Side-chain requirements of a nanobody directed at a Methylococcaceae endonuclease

The site on this Methylococcaceae endonuclease posed a problem of mixed chemistry. Aliphatic side chains from a helix and neighbouring strands lay among acidic and basic residues, so a binder had to cover nonpolar surface while accommodating charges of both signs. All structures and binding effects described here were predicted from computed models, not measured.

Target sequence: MNWSVYIILCTDGSLYTGVTTDMSRRYQQHTQGKGAKYFYGRKPKELVFLENGHSKRTACQREAAIKKLPKLKKLELIDLAKPLEFK

Starting nanobody, numbered sequentially along the chain: QVQLVESGGGLVQAGGSLRLSCAVSGRTSDVPRMGWFRQAPGKEREFVAGIIWESGSTYVADSAKGRFTISRDNAKNSVYLQMDSLKPEDTALYYCAASKRLYGLRRPEPSSYDYWGQGTQVTVSS

Initially, the binder's CDR2 lay against the target helix bearing Lys71, Leu75 and Asp79, while CDR3 reached the strand residues Glu46 and Val48 and the loop around Pro83. Each trial altered the template, meaning the best design up to that point.

The first trial, Y103R in CDR3, was predicted to strengthen binding and became the template. Tyr103 had packed against the target's Leu84 and hydrogen-bonded to its backbone. Arginine gave up that bond but kept the packing and a backbone hydrogen bond to Glu46, and also reached Val48. Its long, flexible stem may have fitted better, with its charge suited to the nearby acid.

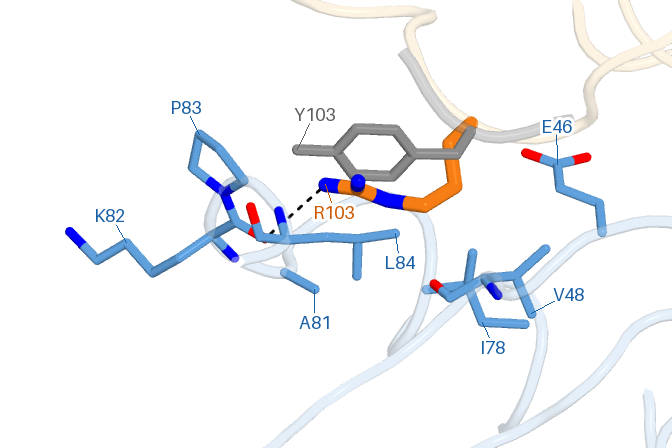
Y103R near Glu46, Val48 and Leu84, with the old side chain gray, the new one orange and target residues blue. Here and below, any dashes link polar atoms that lie close in one sampled model; the text goes by what most predictions agree on, which may be fewer bonds.

R106M, also in CDR3, came out behind in the prediction. In the template, Arg106 formed a salt bridge with the target's Asp79, whereas methionine lay against Leu80. CDR2 gained contacts with Asp79, but the binder lost its backbone bonds to Lys45 and the packing of Leu102 on Leu75. The ion pair may therefore have helped to position the whole binder.

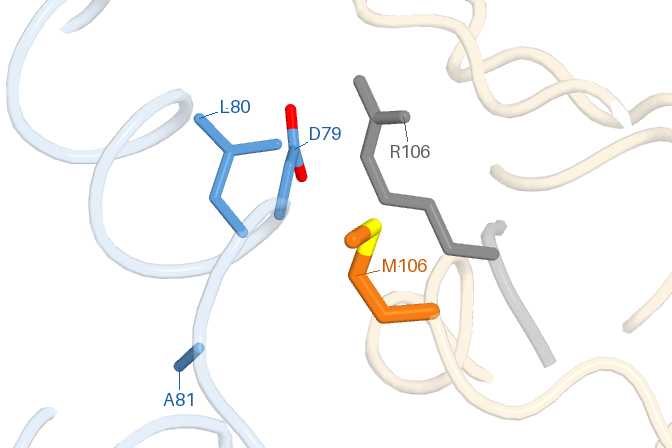
R106M beside target Asp79, Leu80 and Ala81.

S29Q+K100D+R107Q improved predicted binding and was carried forward. In CDR1, Ser29 had only grazed the target's Lys45, while the longer glutamine hydrogen-bonded to the backbone of Asp12. Position 100 in CDR3 kept its backbone bond to Lys45, now with an opposite charge, and position 107 lost marginal contacts with Ala81 and Pro83. The individual contributions could not be separated.

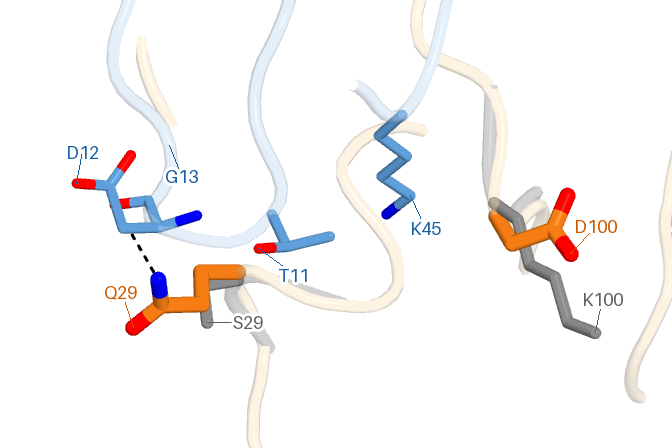
S29Q and K100D with target Asp12 and Lys45.

Q29S+E54I was predicted to weaken binding greatly. The reversion removed the bond to Asp12. In CDR2, Glu54 had packed on the target's Lys71 and Leu75 and formed a salt bridge with the lysine; isoleucine retained only the Leu75 contact. Either loss could have been responsible.

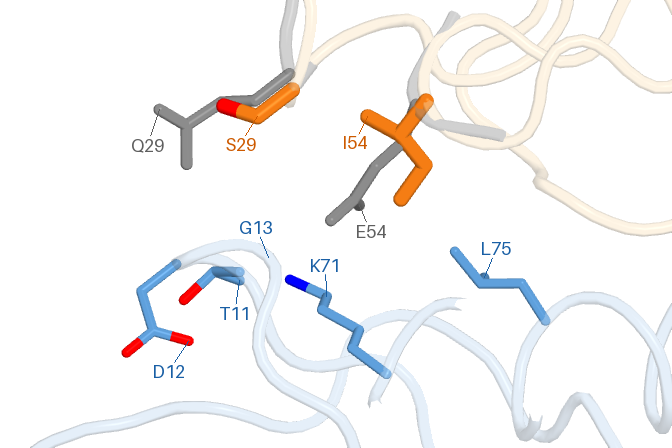
Q29S and E54I with target Asp12, Lys71 and Leu75.

D30H+D100E came out ahead in the prediction and replaced the template. Both binder positions kept their backbone bonds to the target's Lys45. His30 in CDR1 additionally lay against Gly13, whose lack of a side chain lets a ring approach closely, and Glu100, one methylene longer than aspartate, packed on Lys45. The gain plausibly reflected this added packing.

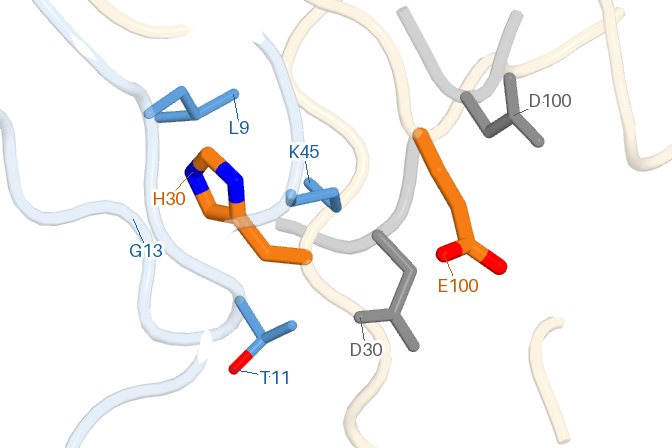
D30H and D100E with target Gly13 and Lys45.

With S57H+R103Y, predicted binding fell sharply, and no reliable pose emerged. Ser57 in CDR2 had scarcely met the target's Asp79, whereas Arg103 now packed on Glu46 and Val48 and bonded to the Lys82 backbone. Tyrosine had been accommodated in the starting design, so its return alone did not obviously explain the failure to dock.

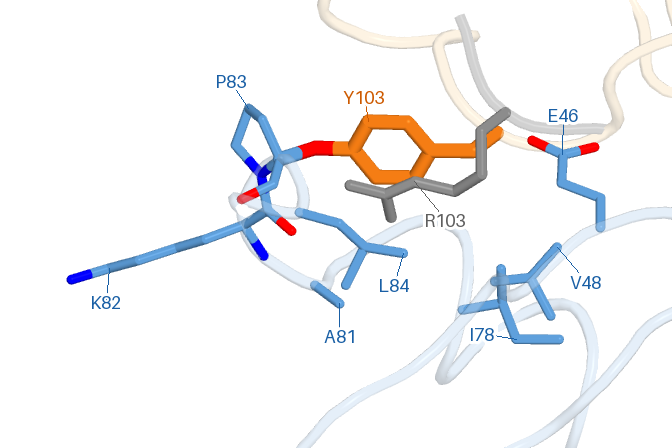
R103Y with target Glu46, Val48, Lys82 and Leu84.

L102E+R103T also fell far behind in the prediction, leaving the binder without a dependable placement. Leu102 of CDR3 had rested on the target's Val48, Leu75 and Ile78. Burying a carboxylate there would presumably be costly, and threonine lacked the reach of Arg103.

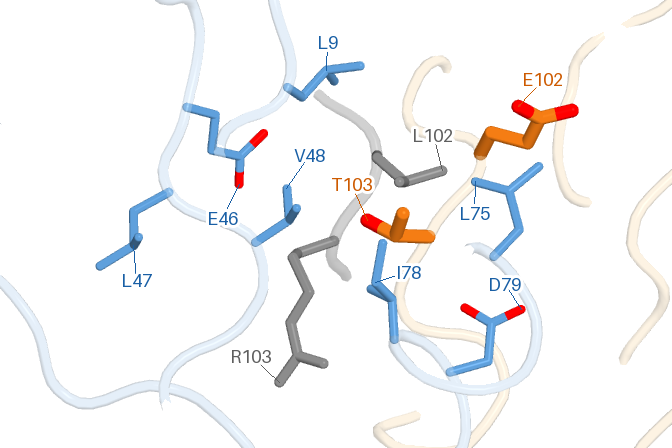
L102E and R103T with target Glu46, Val48, Leu75 and Ile78.

The single substitution L102P was predicted to weaken binding severely, and the model could not settle on a complex. Besides its nonpolar packing, Leu102 had made a backbone hydrogen bond to the target's Glu46. Proline is shorter, lacks an amide hydrogen and constrains the loop, so it could have disrupted both interactions.

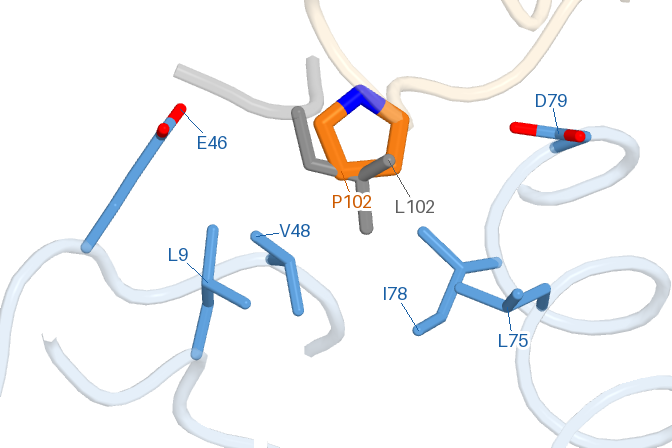
L102P with target Glu46, Val48, Leu75 and Ile78.

For R101E+L102G+R106S, the prediction was much poorer and the pose uncertain. Arg101 of CDR3 had packed against the target's Glu46, where glutamate would bring like charges together. Glycine removed the leucine side chain, and serine could not replace the salt bridge to Asp79. Any of these might have contributed.

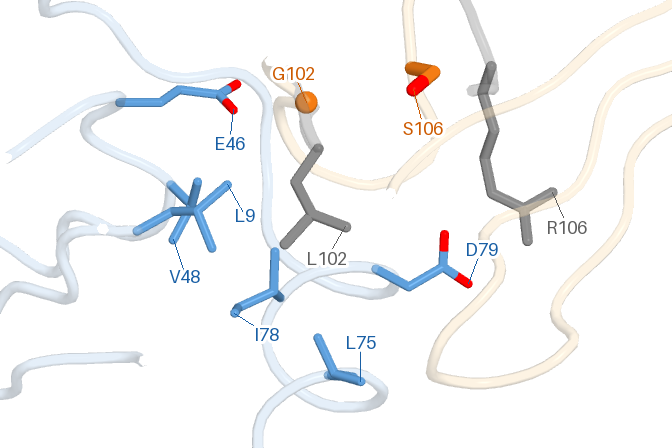
L102G and R106S, laid onto the template's pose, with target Val48, Leu75 and Asp79.

S55N+E100P+L102V came out far behind in the prediction, with no trustworthy binding geometry. Ser55 of CDR2 had packed on the target's Leu75, and Glu100 on Lys45. Valine preserved nonpolar character at position 102 but may have been too short, although the accompanying substitutions prevented a firm conclusion.

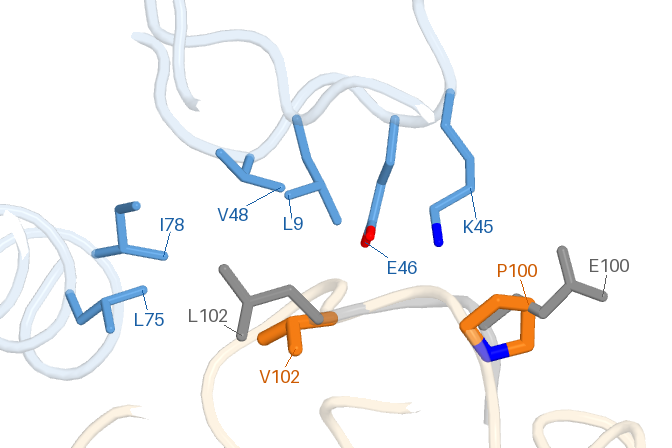
E100P and L102V, laid onto the template's pose, with target Lys45, Val48 and Leu75.

E100P+R103K+R106H caused a large drop in predicted binding. Pro100 kept the backbone bond to the target's Lys45 but not the packing, and the binder's His30 left Gly13. Lys103 still touched Val48, but no longer packed on Glu46 and bonded to the backbone of Ile78 instead of Lys82. His106 reduced the Asp79 salt bridge to a hydrogen bond. Superficially similar contacts thus seemed insufficient.

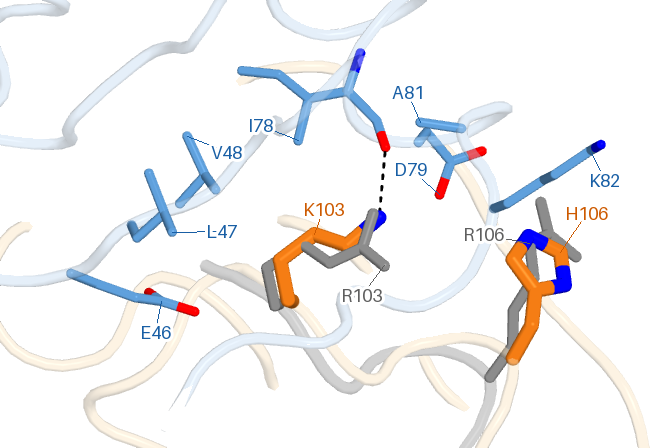
R103K and R106H with target Glu46, Ile78, Asp79 and Lys82.

E54F alone was predicted to weaken binding markedly, and yielded no convincing pose. Although the target's Leu75 offered nonpolar surface, phenylalanine could not pair with Lys71 and may have been too bulky. Together with the earlier isoleucine variant, this suggested that the carboxylate mattered more than added hydrophobicity.

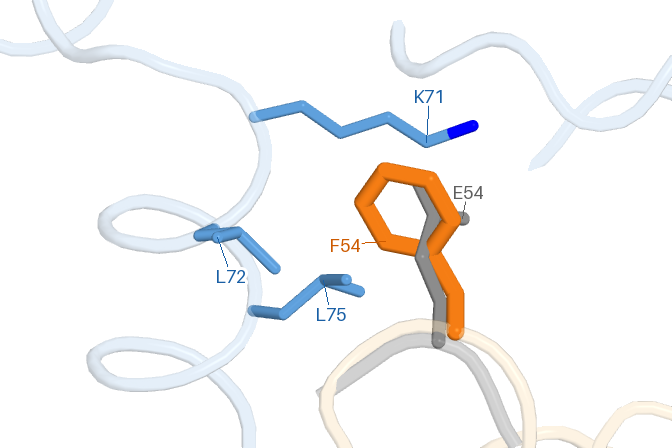
E54F beside target Lys71, Leu72 and Leu75.

The prediction placed E100K+R103Y well below the template. Lys100 made only glancing contact with the target's Lys45 and Glu46. Tyr103 packed on Val48, Pro83 and Leu84 and bonded to the Leu84 backbone in place of Lys82. Elsewhere, the binder's His30 lost Gly13 and Leu102 lost Ile78, so the ring's contacts apparently did not compensate.

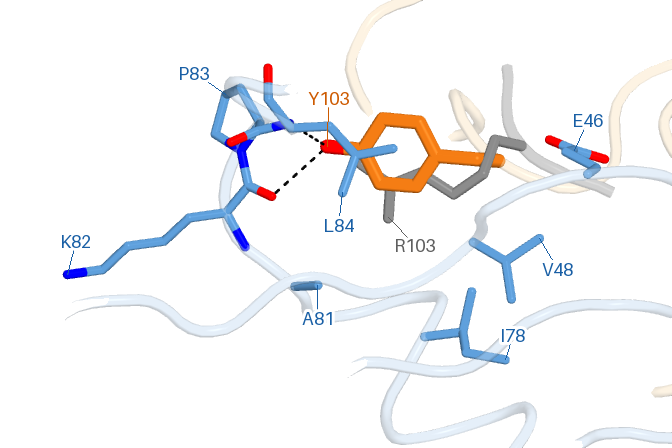
R103Y with target Val48, Pro83 and Leu84.

R101A+R103S was likewise predicted to bind far more weakly. Ala101 hardly reached the target's Glu46, and Ser103 hydrogen-bonded to it but lost Val48 and Lys82. The binder's Glu100 traded packing on Lys45 for a salt bridge, while His30 lost its contacts and Arg27 came close to the like-charged Lys45. Shortening both arginines seemed to have shifted the interface.

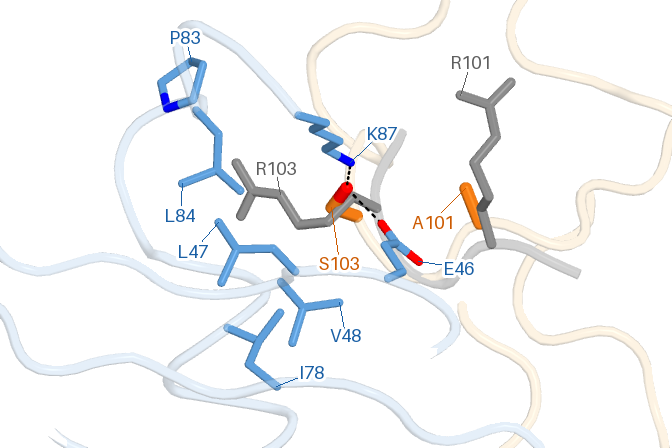
R101A and R103S with target Glu46, Val48 and Leu84.

S55L+R101H left predicted binding essentially unchanged, and the template was retained. Leu55 spread beyond the target's Leu75 to Leu72, Glu76 and Asp79, and the binder's Ser57 bonded to Asp79. His101 packed on Glu46 as arginine had. The added contacts did not explain the neutral result, though opposing effects may have cancelled.

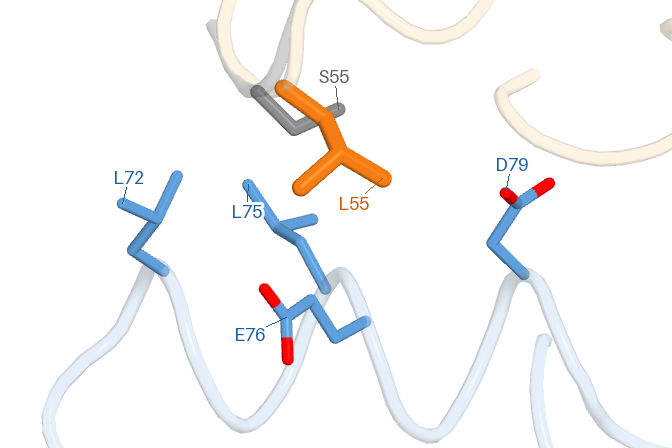
S55L with target Leu72, Leu75, Glu76 and Asp79.

E100K by itself came out behind in the prediction. The backbone bond to the target's Lys45 survived, but the packing on it disappeared, as did the contact of His30 with Gly13; the binder's Arg103 newly touched Ile78. Repulsion between the two lysines was a plausible cause. The loss was smaller than with E100K+R103Y, supporting arginine over tyrosine at position 103.

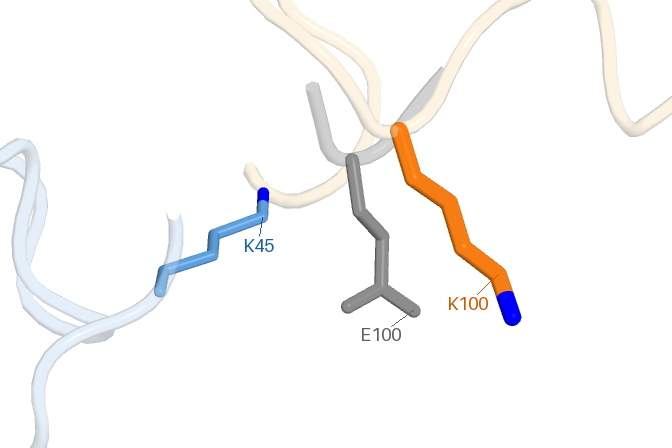
E100K beside target Lys45.

P32L+S55K was predicted to weaken binding substantially, with no well-defined complex. Pro32 in CDR1 had only brushed the target's Leu9 and Lys45, but may have shaped its loop. Lys55 would have brought a charge toward Leu75, on the helix carrying Lys71. Neither explanation was tested separately.

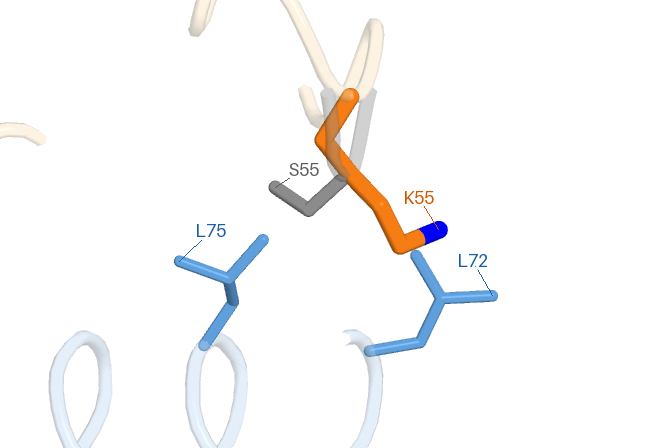
S55K beside target Leu72 and Leu75.

The best design was therefore the template established by D30H+D100E. It differed from the start by S29Q+D30H+K100E+Y103R+R107Q, had a confidently modelled interface and was predicted to bind far more strongly.

Final sequence: QVQLVESGGGLVQAGGSLRLSCAVSGRTQHVPRMGWFRQAPGKEREFVAGIIWESGSTYVADSAKGRFTISRDNAKNSVYLQMDSLKPEDTALYYCAASERLRGLRQPEPSSYDYWGQGTQVTVSS

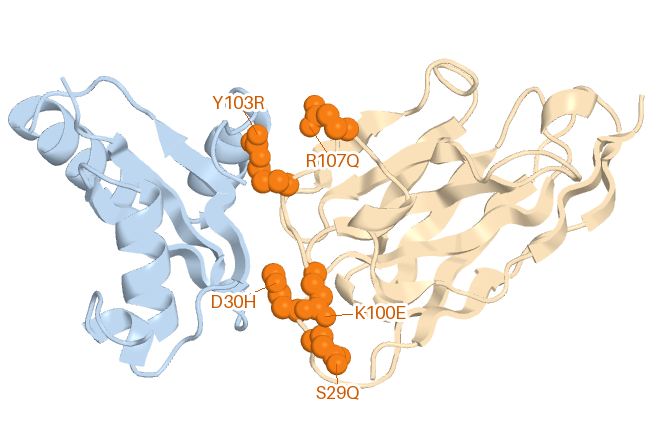
The final complex, with the target pale blue, the binder pale orange and side chains differing from the start as orange spheres.

Overall, the predictions favored a nonpolar centre flanked by complementary charges. At the centre, the binder's Leu102 covered the target's Val48, Leu75 and Ile78, while backbone bonds from positions 30, 100, 102 and 103 engaged Lys45 and Glu46. Around it, the preferred residues were glutamate at 54 for Lys71, glutamate at 100 for Lys45, arginine at 106 for Asp79, and arginine at 103 to span Glu46, Val48 and the Lys82 backbone. Gln29 and His30 accompanied gains but were never tested alone, and positions 55 and 101 tolerated leucine and histidine together. The predictions disfavored proline at 102, lysine at 100 and nonpolar replacements for the salt-bridging residues at 54 and 106, as well as every combination that shortened or charged position 102 or replaced Arg103.